Interviewer: The target is a sigma factor from Lachnospiraceae: MTKEQLGSLILDSERQLYSTAKTILFSDYDCADAIQETIVKAFSNVGTLKNDNYARTWLIRILINECYSLVRKSSKFIPLENLADRQEPESEKQRITVNCIQP

The starting antibody Fv, numbered sequentially along its heavy (H:) and light (L:) chains, is: VH: QVQLQQSGPELVRPGVSVKISCKGSGYSSSFYLIHWVKQSHAESLEWIGVIIFGIGITNYNQKFKDKATMTVDISSSTAYLELARLTSEDSAIYYCARGKLLKNAFAYWGQGTLVTVSS VL: DIVMTQTPKFLLVSAGDKVTITCKASQSVGNYATWYQQKPGQSPKLLIYYDSNRHTGVPDRFTGSGYGTDFTFTISTVQAEDLAVYFCQQTFNRPYTFGGGTKVEIK

Designer: Every structure and every effect on binding here is a computed prediction, not a measurement.

Interviewer: What happens with L:Tyr32 to Lys in CDR-L1 and L:Tyr49 to Arg in the framework?

Designer: The pair is predicted to be neutral, so the starting design stays. L:Tyr32 rests against target Arg15, whereas the lysine only grazes Glu14 and Arg15. Neither residue at L:49 makes steady contact. The pose shifts, adding contacts that may compensate, including a hydrogen bond from L:Tyr50 to target Glu14.

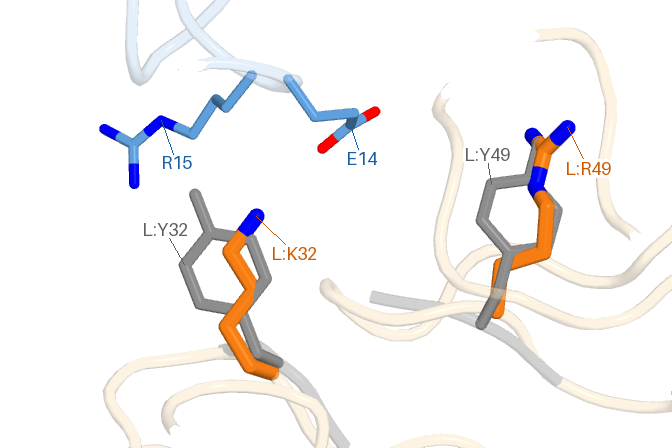
L:Tyr32 to Lys and L:Tyr49 to Arg, with the old binder overlaid on the new pose, old side chains gray, new ones orange, and target Glu14 and Arg15 blue. These views use one predicted model apiece and draw its polar contacts as dashes; some don't hold up in repeat predictions, and the text doesn't count them.

Interviewer: And H:Val50 to Pro in CDR-H2, with L:Tyr50 to Arg in CDR-L2?

Designer: Predicted affinity falls, and both are dropped. H:Val50 only brushes target Leu11, and L:Tyr50 has no stable contact. The variant cannot be placed reliably, so contacts don't explain the loss, though proline might distort the local backbone.

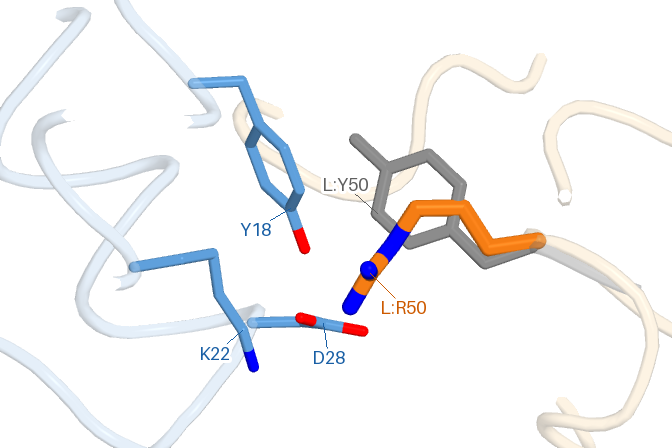
L:Tyr50 to Arg, overlaid on the earlier pose, with target Tyr18, Lys22 and Asp28.

Interviewer: What about H:Phe31 to Tyr in CDR-H1 and L:Arg94 to Lys in CDR-L3?

Designer: This is predicted to be advantageous and becomes the best design so far. The tyrosine keeps the ring against target Ile39 and Val40 and also reaches Phe43. L:Arg94 lies against target Leu11 and forms a salt bridge with Asp12; lysine instead hydrogen-bonds to the Leu11 backbone and pairs with Glu14. Either the broader aromatic contact or the new charge partner could be responsible.

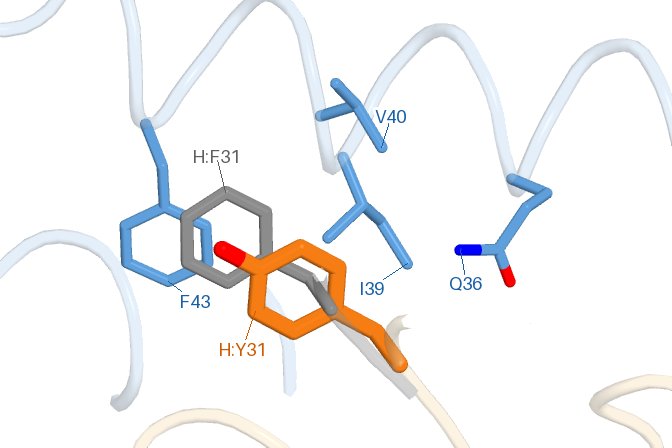
H:Phe31 to Tyr, with target Gln36, Ile39, Val40 and Phe43.

Interviewer: How do H:Ile55 to Val in CDR-H2 and L:Val29 to Ile in CDR-L1 fare?

Designer: Predicted affinity rises, and both carry forward. H:Ile55 touches target Lys3 and Phe43, while the shorter valine keeps only Phe43. L:29 has no steady contact before or after, so the contacts offer no clear reason for the gain.

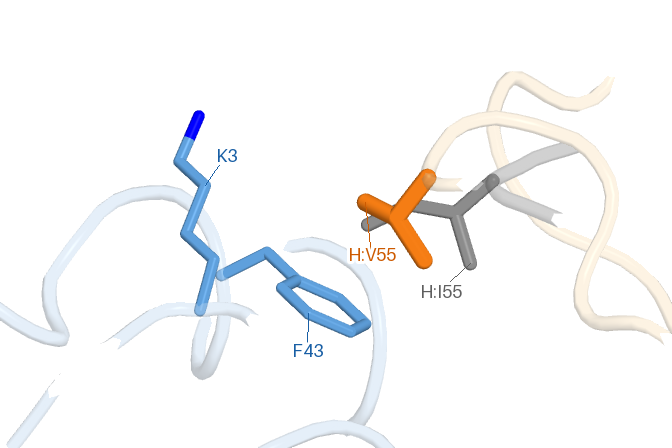
H:Ile55 to Val, with target Lys3 and Phe43.

Interviewer: What do L:Phe92 to Gln and L:Tyr96 to Asn do in CDR-L3?

Designer: They are predicted to be severely damaging and are discarded. L:Phe92 lies against target Arg15 and hydrogen-bonds to it through its backbone, while L:Tyr96 hydrogen-bonds to Glu14. No dependable pose emerges for the variant. Smaller polar side chains may lack the surface and reach of those rings.

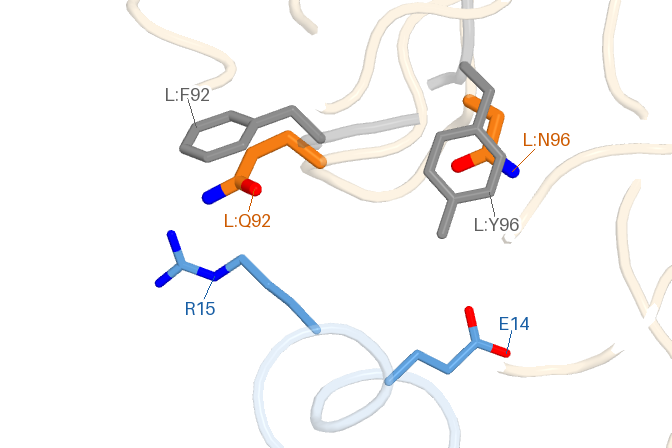
L:Phe92 to Gln and L:Tyr96 to Asn, with target Glu14 and Arg15.

Interviewer: And H:Leu102 to Ser in CDR-H3, with L:Asn93 to Gly in CDR-L3?

Designer: These are predicted to be tolerated, without displacing the best design so far. Serine retains leucine's contact with target Ile35 and adds Ala32, while glycine gives up asparagine's hydrogen bond to Arg15. Neither that bond nor a large side chain at H:102 appears essential.

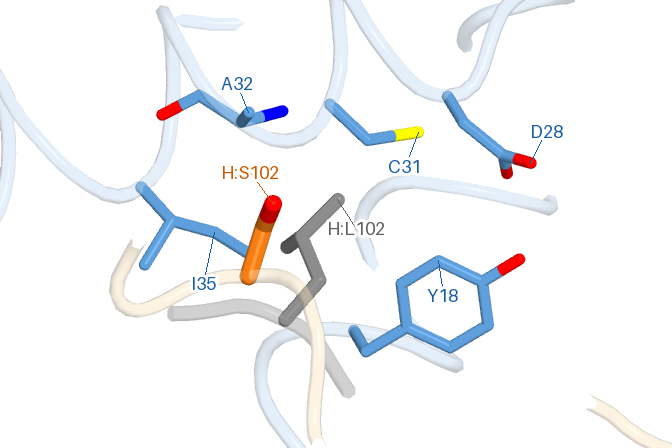
H:Leu102 to Ser, with target Tyr18, Asp28, Cys31, Ala32 and Ile35.

Interviewer: What comes of H:Tyr31 to Arg with L:Tyr32 to Phe?

Designer: Predicted affinity falls sharply, so both tyrosines stay. H:Tyr31 covers target Ile39, Val40 and Phe43, with a backbone hydrogen bond to Gln36, and L:Tyr32 meets Arg15. The variant's placement is uncertain. A charged arginine plausibly suits that hydrophobic patch poorly, but its effect isn't isolated.

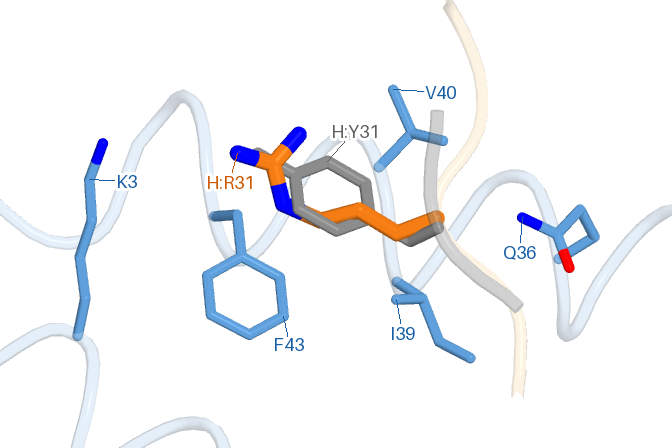
H:Tyr31 to Arg, with target Lys3, Gln36, Ile39, Val40 and Phe43.

Interviewer: How about L:Tyr50 to Lys and L:Tyr96 to Lys?

Designer: The combination is predicted to be strongly deleterious and isn't kept. L:50 still touches target Tyr18, and L:96 trades its hydrogen bond with Glu14 for a salt bridge. L:Tyr49 loses target Asp28, while CDR-H3 gains contacts. That hardly explains so large a drop; perhaps the salt bridge cannot repay the cost of stripping water from the lysines.

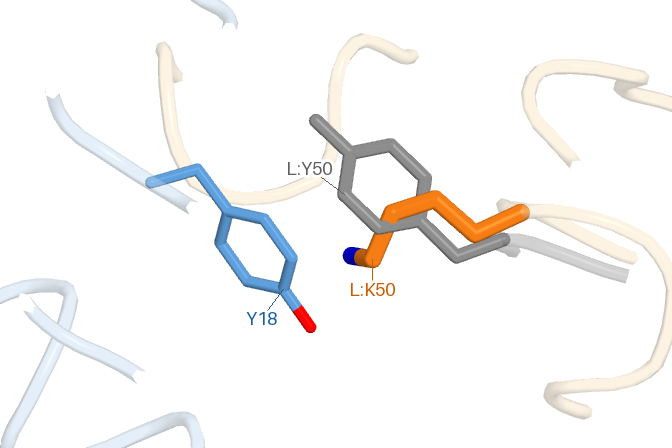
L:Tyr50 to Lys, with target Tyr18.

Interviewer: What is the effect of H:Ile57 to Arg in CDR-H2, with L:Asn93 to Glu?

Designer: Predicted affinity falls, leaving the best design so far unchanged. Isoleucine contacts target Glu4 and Gly7; arginine keeps Gly7 and hydrogen-bonds to Ser8, but forms no salt bridge with Glu4. L:Glu93 merely skims target Arg15, where asparagine makes a hydrogen bond. Despite new contacts elsewhere, H:Tyr31 loses target Ile39 and H:Val50 loses Leu11, so poorer hydrophobic packing may contribute.

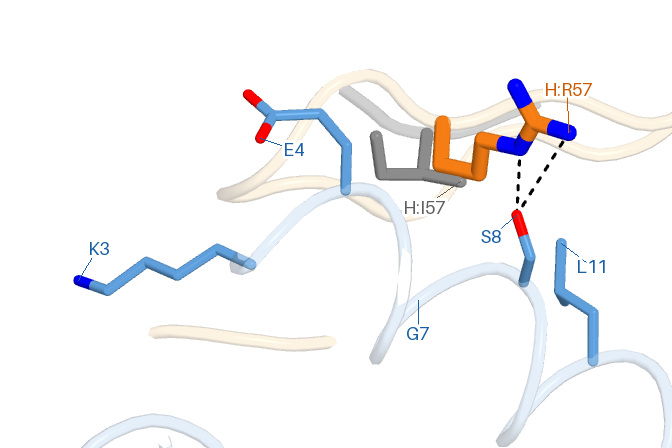
H:Ile57 to Arg, with target Lys3, Glu4, Gly7, Ser8 and Leu11.

Interviewer: And H:Ser29 to Asn in CDR-H1, with L:Asn93 to Arg?

Designer: They are predicted to be damaging, and neither is retained. Serine hydrogen-bonds to target Gln36, which the larger asparagine scarcely contacts. L:Arg93 loses the bond to target Arg15, whose charge may repel it. Since the earlier glycine design tolerates losing that bond, its loss alone is an unlikely explanation.

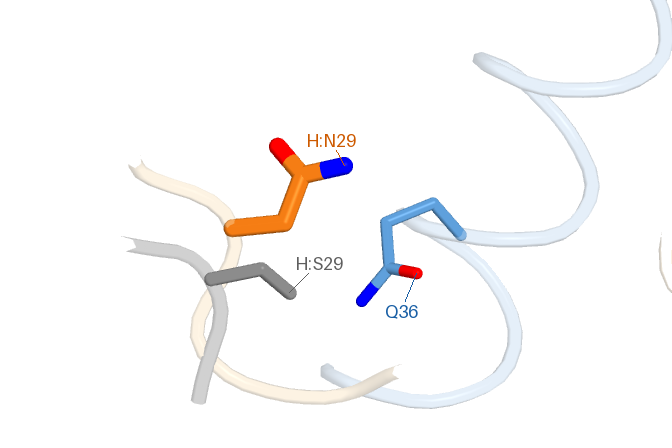
H:Ser29 to Asn, with target Gln36.

Interviewer: What about H:Ile52 to Leu in CDR-H2 and H:Leu101 to Val in CDR-H3?

Designer: Together they are predicted to be beneficial, giving a new best design so far. H:52 keeps its contacts with target Gly7 and Leu11. H:Leu101 has no steady partner at this stage, whereas valine settles against target Ile35 and Gln36. H:Ile57 and H:Asn59 also pick up Leu11 as H:Val50 loses it. The altered branching may fit these helices more closely.

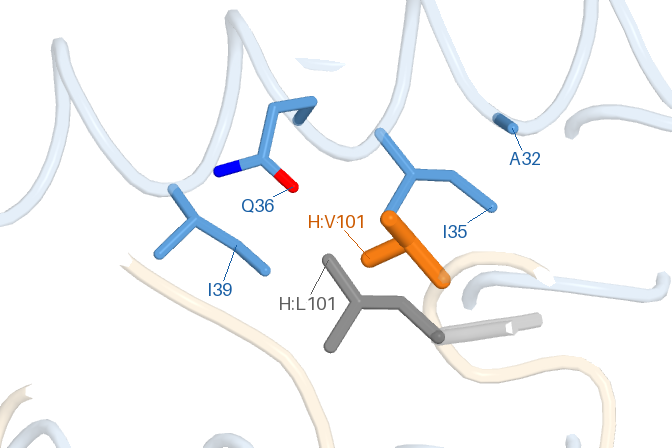
H:Leu101 to Val, with target Ala32, Ile35, Gln36 and Ile39.

Interviewer: How does the design respond to L:Arg54 to Gln in CDR-L2 and L:Phe92 to Met?

Designer: Its predicted affinity falls, so both are set aside. L:54 makes no stable contact either way. Methionine preserves phenylalanine's packing and backbone bond with target Arg15, but neighboring L:Asn93 loses its own bond there. H:Leu52 also loses target Leu11, and H:Lys103 loses Tyr18. The rigid ring may help position the wider interface.

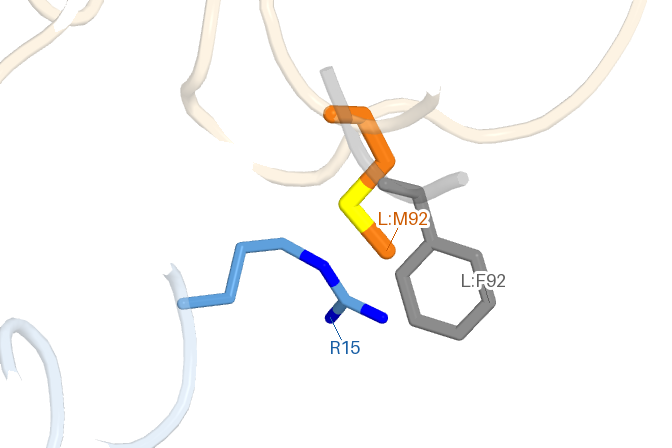
L:Phe92 to Met, with target Arg15.

Interviewer: And H:Lys103 to Asn in CDR-H3, with L:Phe92 to Ala?

Designer: This pair is predicted to be deleterious and is dropped. Lysine lies against target Tyr18 and forms a salt bridge with Asp28; the short, neutral asparagine does neither. Alanine keeps the backbone bond to target Arg15 but loses the side-chain packing. Either loss could matter.

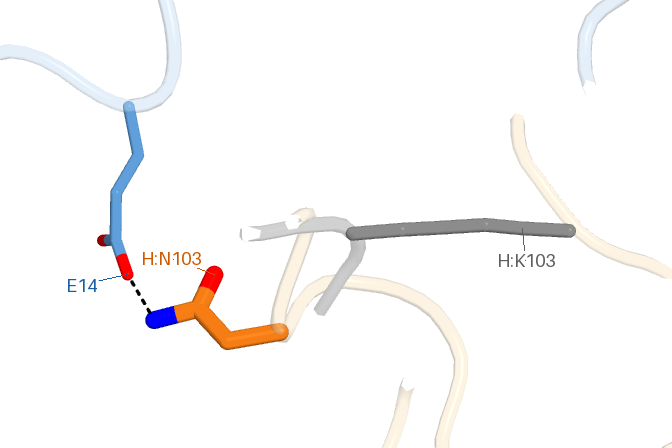
H:Lys103 to Asn, with target Glu14 and the old binder overlaid on the new pose.

Interviewer: What follows from H:Lys100 to Asn and H:Asn104 to Asp, both in CDR-H3?

Designer: Predicted affinity falls steeply, and neither carries forward. H:Lys100 rests on target Tyr29 and Ala32, while its replacement only grazes Ala32. H:Asn104 sits at the edge of target Glu14, so aspartate brings like charges together. H:Lys103 also loses its Tyr18 contact and Asp28 salt bridge. Repulsion and lost packing may both unsettle the loop.

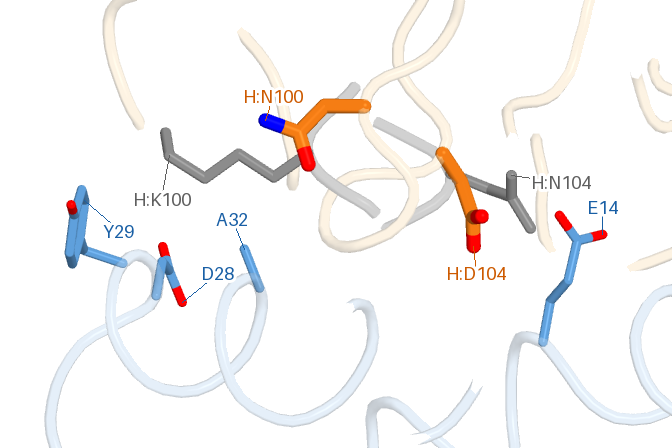
H:Lys100 to Asn and H:Asn104 to Asp, with target Glu14, Asp28, Tyr29 and Ala32.

Interviewer: How about H:Ile57 to Val with H:Leu102 to Gly?

Designer: Predicted affinity rises, making this the best design so far. Valine keeps target Glu4, Gly7 and Leu11 but releases Ser8. H:Leu102 by now touches target Ile10, Glu14, Leu17, Ile35 and Ile39; glycine exchanges all that for a backbone hydrogen bond to Glu14. The pose shifts, and although some contacts go, H:Val101 takes over Ile10 and Glu14, and H:Leu52 reaches Phe43. Removing bulk may let the loop seat differently.

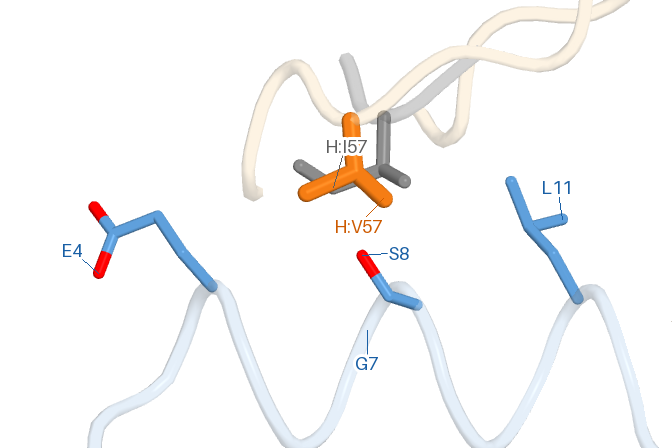
H:Ile57 to Val, with target Glu4, Gly7, Ser8 and Leu11.

Interviewer: And H:Gly102 to Gln with L:Phe92 to Asn?

Designer: These are predicted to be highly damaging and aren't adopted. Glutamine touches target Tyr18, Ala32 and Ile35 but loses glycine's backbone bond to Glu14, and H:Val101 leaves Ile10. Asparagine hydrogen-bonds to target Arg15 without the ring's packing, while L:Asn31 and L:Tyr32 lose Tyr18. New contacts, including L:Tyr49 with target Asp28, apparently don't compensate.

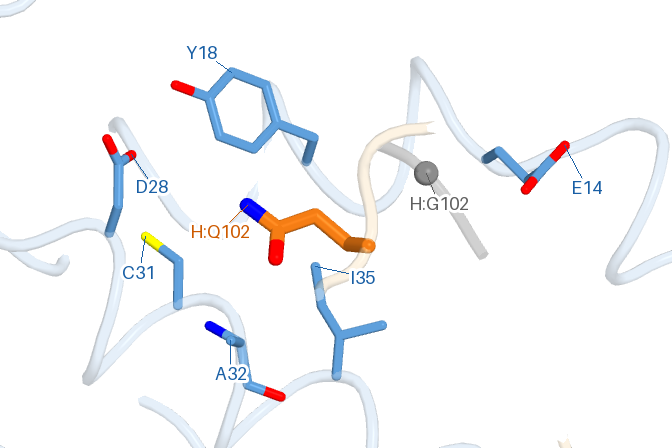
H:Gly102 to Gln, with target Glu14, Tyr18, Asp28, Cys31, Ala32 and Ile35.

Interviewer: Which design is best overall?

Designer: The one carrying H:Tyr31, H:Leu52, H:Val55, H:Val57, H:Val101, H:Gly102, L:Ile29 and L:Lys94. Its interface is modelled with confidence, and its predicted binding is far better than the starting design's. Its sequence is: VH: QVQLQQSGPELVRPGVSVKISCKGSGYSSSYYLIHWVKQSHAESLEWIGVILFGVGVTNYNQKFKDKATMTVDISSSTAYLELARLTSEDSAIYYCARGKVGKNAFAYWGQGTLVTVSS VL: DIVMTQTPKFLLVSAGDKVTITCKASQSIGNYATWYQQKPGQSPKLLIYYDSNRHTGVPDRFTGSGYGTDFTFTISTVQAEDLAVYFCQQTFNKPYTFGGGTKVEIK

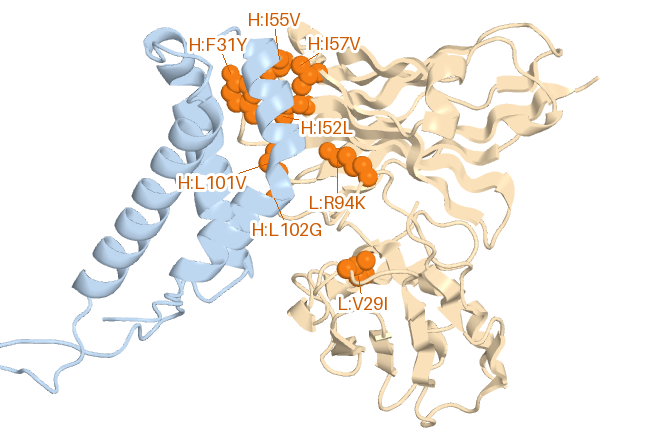
The whole final complex, with the target pale blue, the binder pale orange and side chains that differ from the start as orange spheres.

Interviewer: What does this target want from a binder?

Designer: The substitutions come in pairs, so individual preferences are inferences. On the heavy chain, the predictions favor an aromatic H:31 against target Ile39 and Phe43, with a small polar H:29 bonding to Gln36. They favor aliphatic side chains at H:52, H:55 and H:57 over target Glu4, Gly7, Leu11 and Phe43. In CDR-H3, a compact H:Val101 fits against target Ile10, Ile35 and Ile39, while H:Gly102 offers its backbone to Glu14.

On the light chain, they favor phenylalanine at L:92 against target Arg15, lysine at L:94 paired with Glu14, and tyrosine at L:50 over Tyr18 and Asp28, with L:Tyr96 retained.

They argue against replacing the rings at H:31, L:50, L:92 or L:96 with charged or smaller polar side chains, putting arginine at H:57, or placing an acid at H:104 beside target Glu14. A new hydrogen bond or salt bridge does not by itself raise predicted affinity, so each needs weighing against the packing it displaces.